Interface mutations in a minibinder designed against YaaA

The starting design is an 87-residue helical minibinder that lays its first helix across the S4 domain-containing protein YaaA, from the Terrabacteria group. Every structure and binding effect described here is a computational prediction, not a measurement.

Target sequence: MEQTVTIKTETITLGQLLKLVQLIDTGGAAKWFLQEYNVLVNGERETRRGRKLKDGDRVDVEQIGTFVVVRAE

Starting binder sequence: SNDEGLTPEERRELKRIRKNVVRVKMRQLAALMATGDTSREVLLEMRRIARQALKVVRMDADSEEDYAAISELQSILADLREQIEAQ

Early in helix 1, binder residues E10, E13, L14 and I17 gather around target W32, with I17 also reaching target F33. Binder S1 and L14 touch target E36, which forms a salt bridge with binder R18. Midway, binder V21 meets target Y37 and I64, while binder N20 and V24 rest against target L23. Farther along, binder Q28 and L32 cover target M1. Hydrogen bonds run from binder N20 and R27 to target D25 and Q22, and from binder K25 and Q28 to the target backbone at Q63 and I64, respectively. This design is the first lead, and each candidate is built from and compared with the current lead.

Candidate 1 carries E10L, E13W, I17F and N20Y in helix 1, and predicted binding is far weaker. It cannot be placed reliably on the target. The new aromatic rings may crowd target W32 and F33, and tyrosine removes the amide that bonded to target D25.

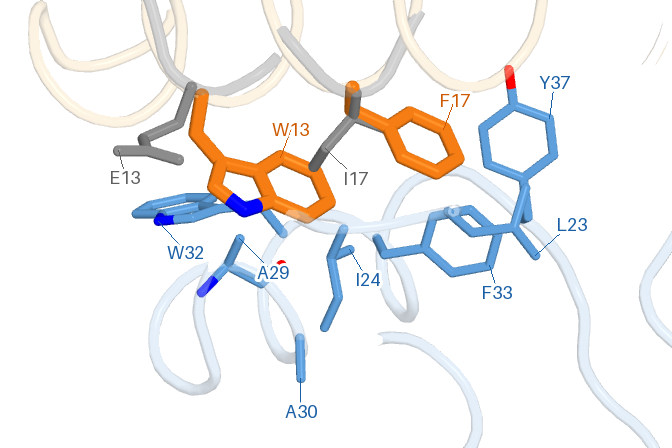
I17F and E13W overlaid on the earlier pose near target A29, W32 and F33, with old side chains gray, new ones orange and target residues blue. Here and below, any dashes link polar atoms that lie close in one sampled model; some don't hold up in repeat predictions, and the text doesn't count them.

Candidate 2, with E10V, L14N, K25D and R27Q, ranks much lower. Its binding geometry is uncertain. Plausibly, asparagine is a poor substitute for leucine against the indole of target W32, and the shorter residues at binder positions 25 and 27 cannot reach their former partners.

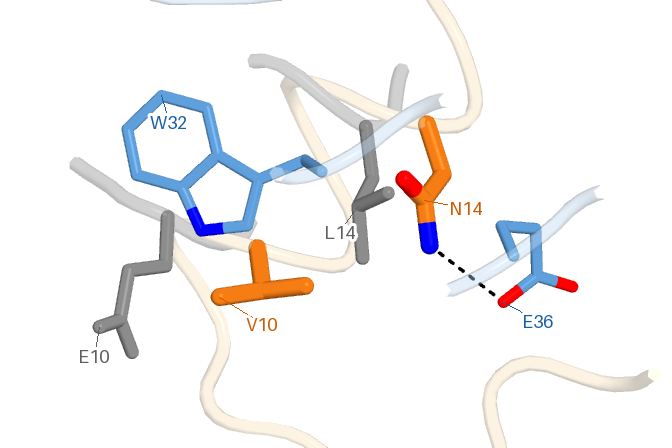
L14N and E10V beside target W32 and E36.

Candidate 3 pairs S1Y at the N terminus with Q52L in helix 2 and is predicted to impair binding severely. Leucine lies closer against target Q63 than glutamine did, but target E36 loses both its contact with binder position 1 and its salt bridge to binder R18. The added packing may not repay that disturbance.

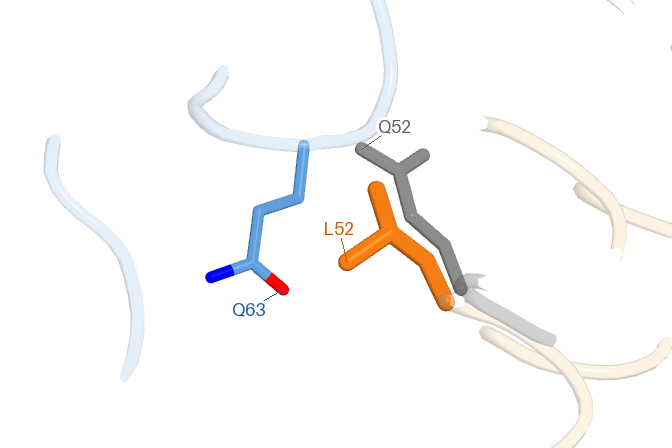
Q52L next to target Q63.

With E10M, E13A, I17L and V21L in candidate 4, the modelled interaction gets much weaker. No dependable pose emerges. The original residues lay against target W32, F33, Y37 and I64, and all the replacements are nonpolar, which suggests that this surface needs the right shape as well as hydrophobicity.

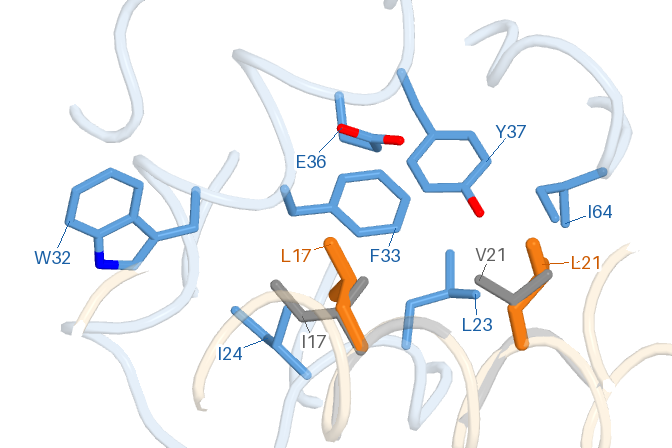
I17L and V21L superimposed on the earlier pose, with target W32, F33, Y37 and I64.

Candidate 5 combines S1N, Q28N, V42T and D62E, and ranks lower. Binder N28 preserves the glutamine's contacts, and positions 42 and 62 lie off the interface. Binder L6 and I17 gain some packing, but position 1 and R18 let go of target E36, and binder E13 leaves target W32. Those losses may account for the decline.

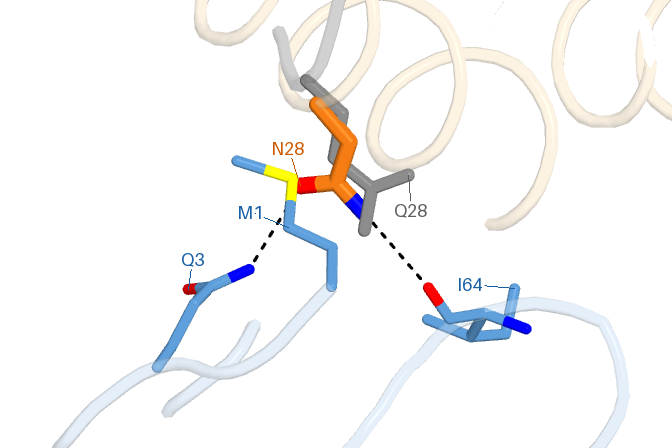
Q28N among target M1, Q3 and I64.

Candidate 6 carries E13I and L14M in helix 1 and is predicted to improve binding. Isoleucine touches target A29 as well as W32, while methionine keeps the leucine's contacts with target W32 and E36. Replacing a carboxylate with hydrocarbon probably suits this nonpolar patch, although neither mutation is tested alone. Binder R16 gains a salt bridge to target D25, and the backbone of binder S1 bonds to target E36. The salt bridge from binder R18 disappears, so it seems dispensable. This candidate becomes the current lead.

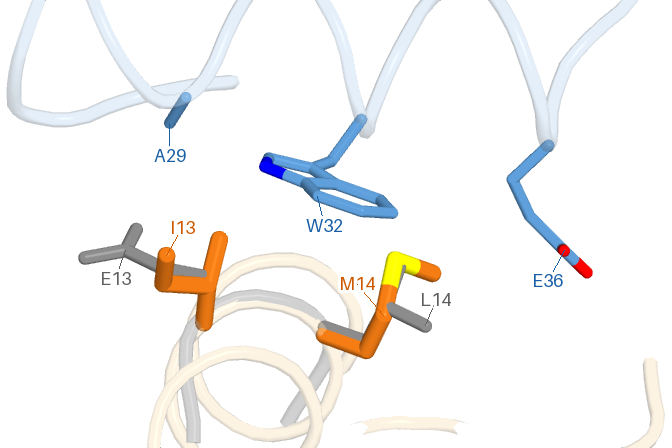
E13I and L14M against target A29, W32 and E36.

Candidate 7 introduces R18D, V21I, R27A and L32A, and predicted binding is much weaker. Binder D18 hydrogen-bonds to target Y37 and binder I21 reaches target F33. However, the alanines give up the bond to target Q22 and most of position 32's contact with target M1. Trimming this end of helix 1 may outweigh the gains.

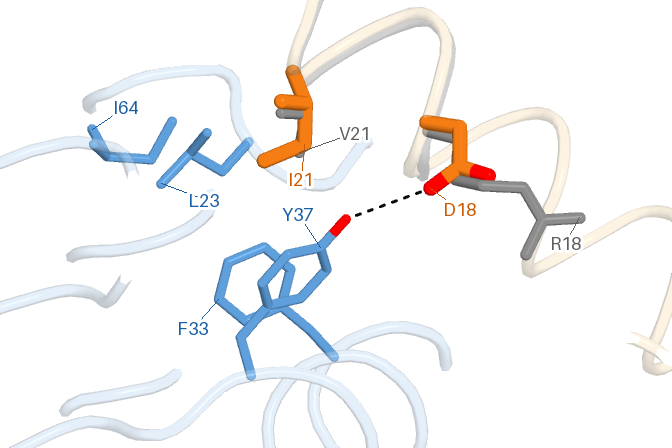
V21I and R18D near target F33, Y37 and I64.

In candidate 8, R12A and Q52H leave predicted binding essentially unchanged. Binder position 12 makes no lasting contact in either form. Histidine adds hydrogen bonds to the side chain and backbone of target Q63, perhaps only replacing bonds to water. Neither mutation is kept from this candidate.

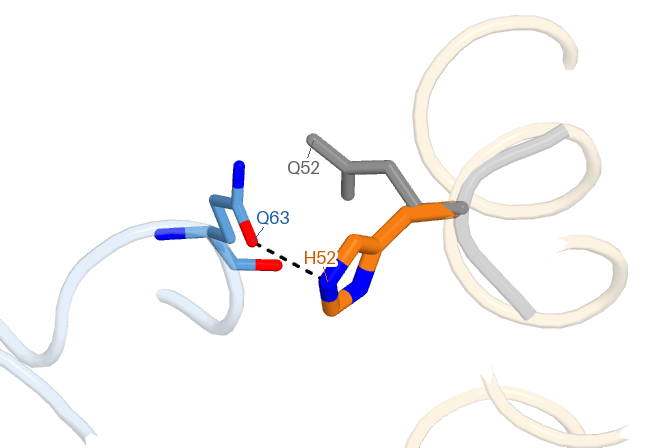
Q52H alongside target Q63.

Candidate 9, with M14V, I17M, N20Y and Q28R, ranks far below the current lead. Its placement is unresolved, so the cause is unclear. The mutations alter the packing against target W32 and F33 while also removing the amides that bonded to target L23, D25 and I64.

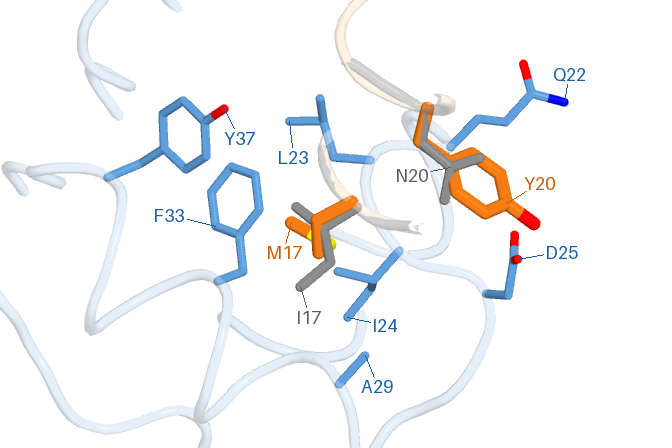
I17M and N20Y laid over the earlier pose, near target L23, D25 and F33.

Candidate 10 brings L6W, I17Y, V21Y and L32A, which together are predicted to weaken binding greatly. No trustworthy arrangement is found. Tyrosines may be too large for the places that binder I17 and V21 occupy against the target's aromatic rings, and alanine offers target M1 less surface.

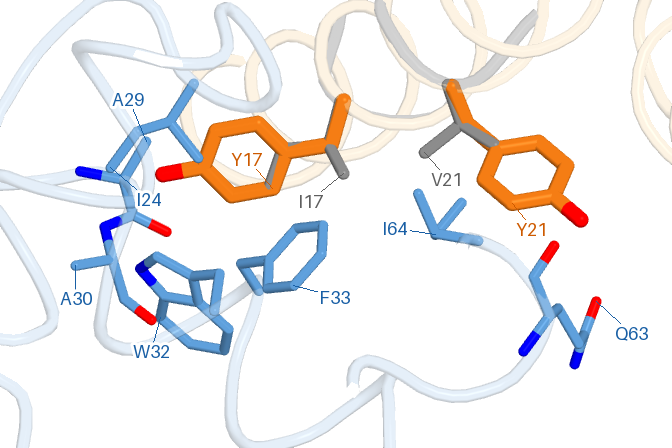
I17Y and V21Y mapped onto the earlier pose, with target W32, F33 and I64.

For candidate 11, I13E and D66S, the modelled interaction gets weaker. The restored glutamate only grazes target A29 and W32, and binder N20 loses its bond to the backbone of target L23. Binder position 66, in helix 3, is off the interface, so the result points to a preference for a nonpolar residue at 13.

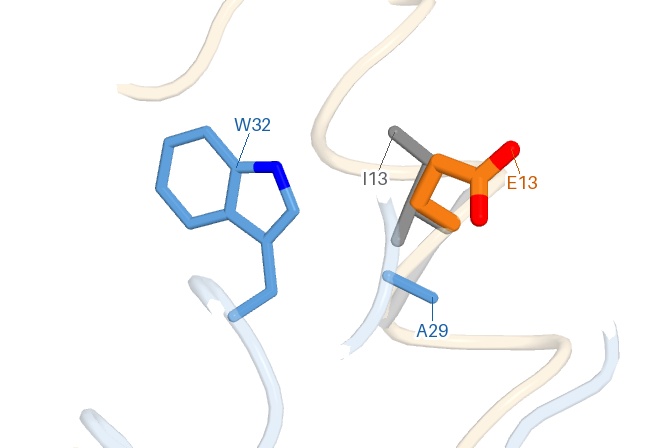
I13E facing target A29 and W32.

Candidate 12 combines K25A, R27M, Q52H and R81E and is predicted to strengthen binding. Alanine gives up the lysine's bond to the backbone of target Q63, but binder R48 in helix 2 now bonds there. Methionine only brushes target Q22, which binder V24 now contacts. Binder H52 lies against target Y37 as well as Q63, binder L6 settles onto target W32, and binder E81 stays off the interface. Since Q52H brought no gain alongside R12A, the benefit may come from the wider rearrangement. All four mutations pass into the current lead.

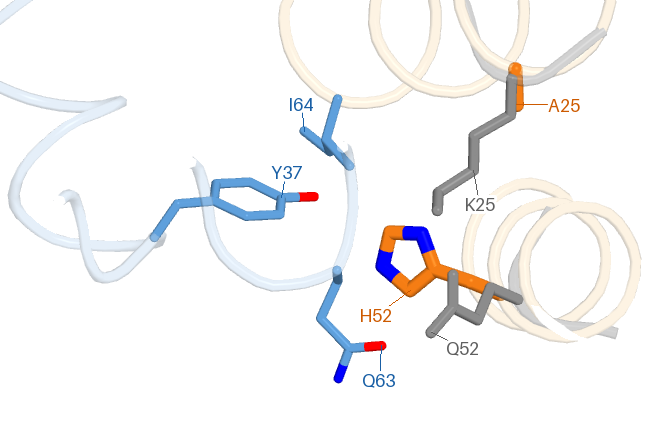
Q52H and K25A around target Y37, Q63 and I64.

Candidate 13, with I17N and Q28V, ranks much lower. Asparagine bonds to the backbone of target A29 but leaves W32, and burying an amide beside target F33 is probably costly. Valine cannot make the glutamine's hydrogen bond to the backbone of target I64. Binder S1 and R48 also lose hydrogen bonds to the target.

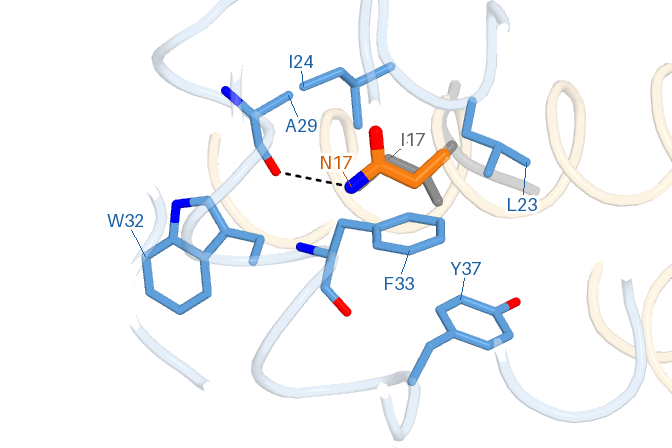
I17N amid target A29, W32 and F33.

Candidate 14 carries I17M and V24L, and predicted binding is weaker. Methionine retains target F33 but trades W32 for E36, while leucine retains target L23 but loses Q22. Binder N20 no longer bonds to the target backbone. The compact, beta-branched originals may seat the helix better.

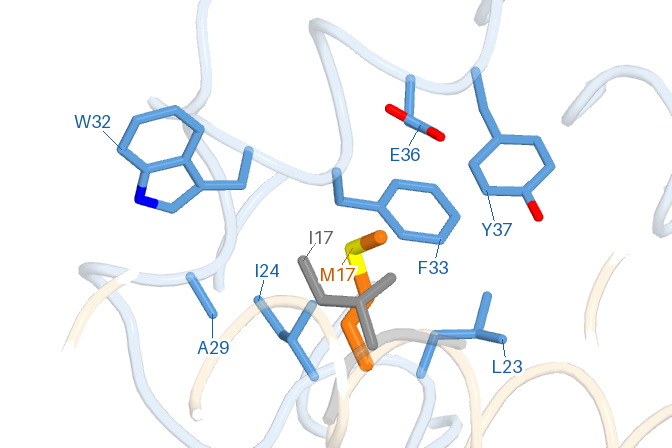
I17M with target W32, F33 and E36.

In candidate 15, I13E, Q28L, L32P and H52W are predicted to impair binding sharply. Tryptophan extends to target I64, but leucine forfeits the hydrogen bond to that residue's backbone. Glutamate returns a charge to the patch at target A29 and W32, and proline, though still touching target M1, may distort helix 1. Any of these could contribute.

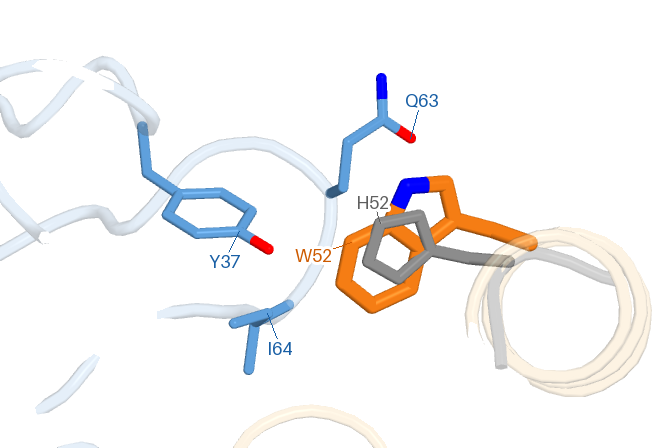
H52W beside target Y37, Q63 and I64.

Candidate 16 pairs E10L with M14E, and the modelled interaction gets far weaker. Leucine makes only glancing contact with target W32. Binder E14 still touches that ring but leaves target E36, which also loses a hydrogen bond from binder S1. Repulsion between the neighbouring carboxylates is a likely contributor.

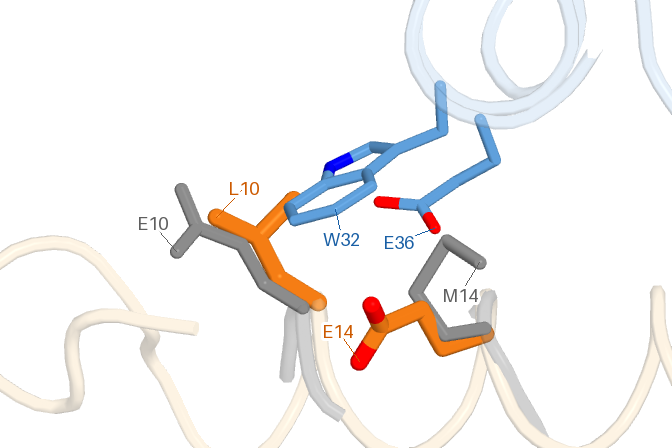
M14E and E10L near target W32 and E36.

Candidate 17, with V21M and Q28V, ranks lower. Methionine adds target L23 and F33 to the valine's contacts, but binder positions 28 and 48 lose their bonds to the target backbone, and binder S1 loses a bond to target E36. Broader nonpolar contact apparently does not compensate.

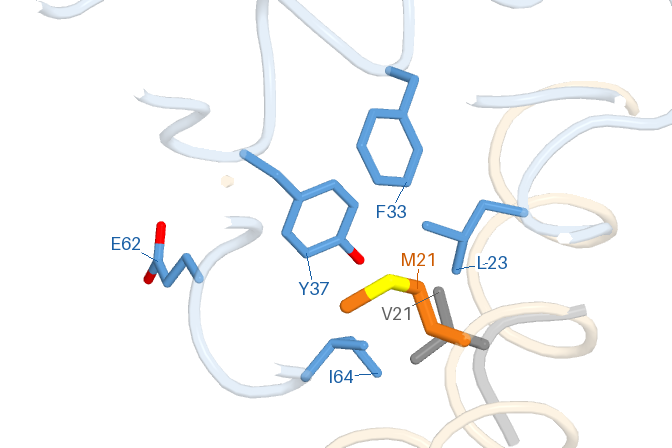
V21M among target L23, F33, Y37 and I64.

Candidate 18 introduces R16K, V21M, M27A and R48N and is predicted to weaken binding substantially. Lysine preserves the salt bridge with target D25, and binder M21 reaches target F33. Alanine drops a marginal contact with target Q22, asparagine seems too short to reach the backbone of target Q63, and binder S1 again loses a bond to target E36. The missing hydrogen bonds or the extra bulk at 21 may be responsible.

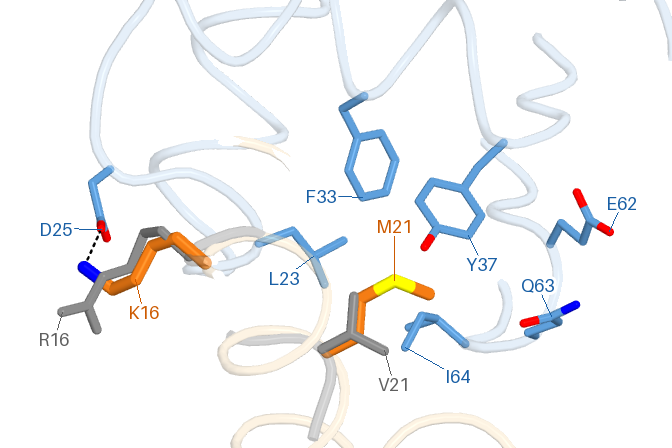
V21M and R16K with target D25, F33, Y37 and I64.

With N20H and R48V in candidate 19, predicted binding is far weaker. Histidine still bonds to target D25 but not to the backbone of L23, and valine loses the link to the backbone of target Q63. Both changes remove bonds to the target's main chain, which may help hold the helices in register.

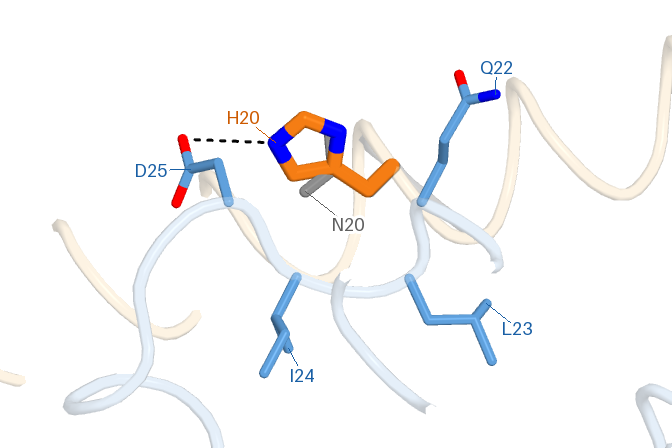
N20H next to target L23 and D25.

The best design overall is candidate 12, which differs from the start by E13I, L14M, K25A, R27M, Q52H and R81E. It ranks higher than the starting design, and its interface is predicted with confidence.

Final binder sequence: SNDEGLTPEERRIMKRIRKNVVRVAMMQLAALMATGDTSREVLLEMRRIARHALKVVRMDADSEEDYAAISELQSILADLEEQIEAQ

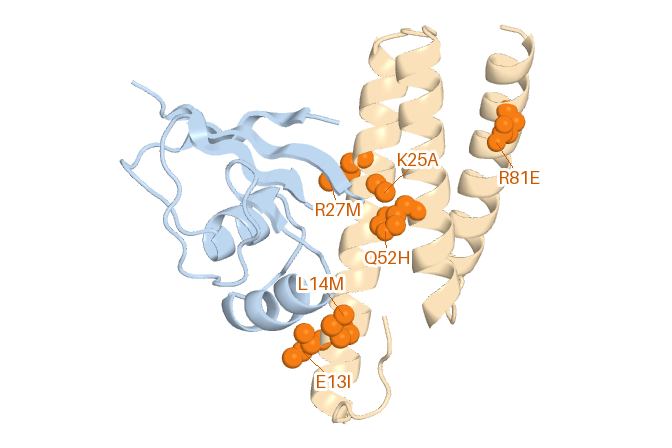
The final complex, with the target pale blue, the binder pale orange and side chains that differ from the start as orange spheres.

The predictions favor a binder that presents a closely fitted nonpolar stripe to target L23, A29, W32, F33, Y37 and I64. On the binder, that means isoleucine at 13 and 17, methionine at 14 and valine at 21 and 24, with leucine at 32 covering target M1. Around the stripe, they favor polar side chains that reach the target backbone: binder N20 to target L23, binder Q28 to target I64 and binder R48 to target Q63. Binder S1 at target E36, a positive residue at 16 facing target D25, and binder H52 against target Y37 and Q63 complete the edge.

Because the mutations come in groups, each single-position preference is an inference. With that caution, the predictions argue against acidic residues at binder positions 13 and 14, polar or differently shaped residues at 17, larger ones at 20 and 21, and giving up hydrogen bonds to the target backbone in exchange for more nonpolar contact.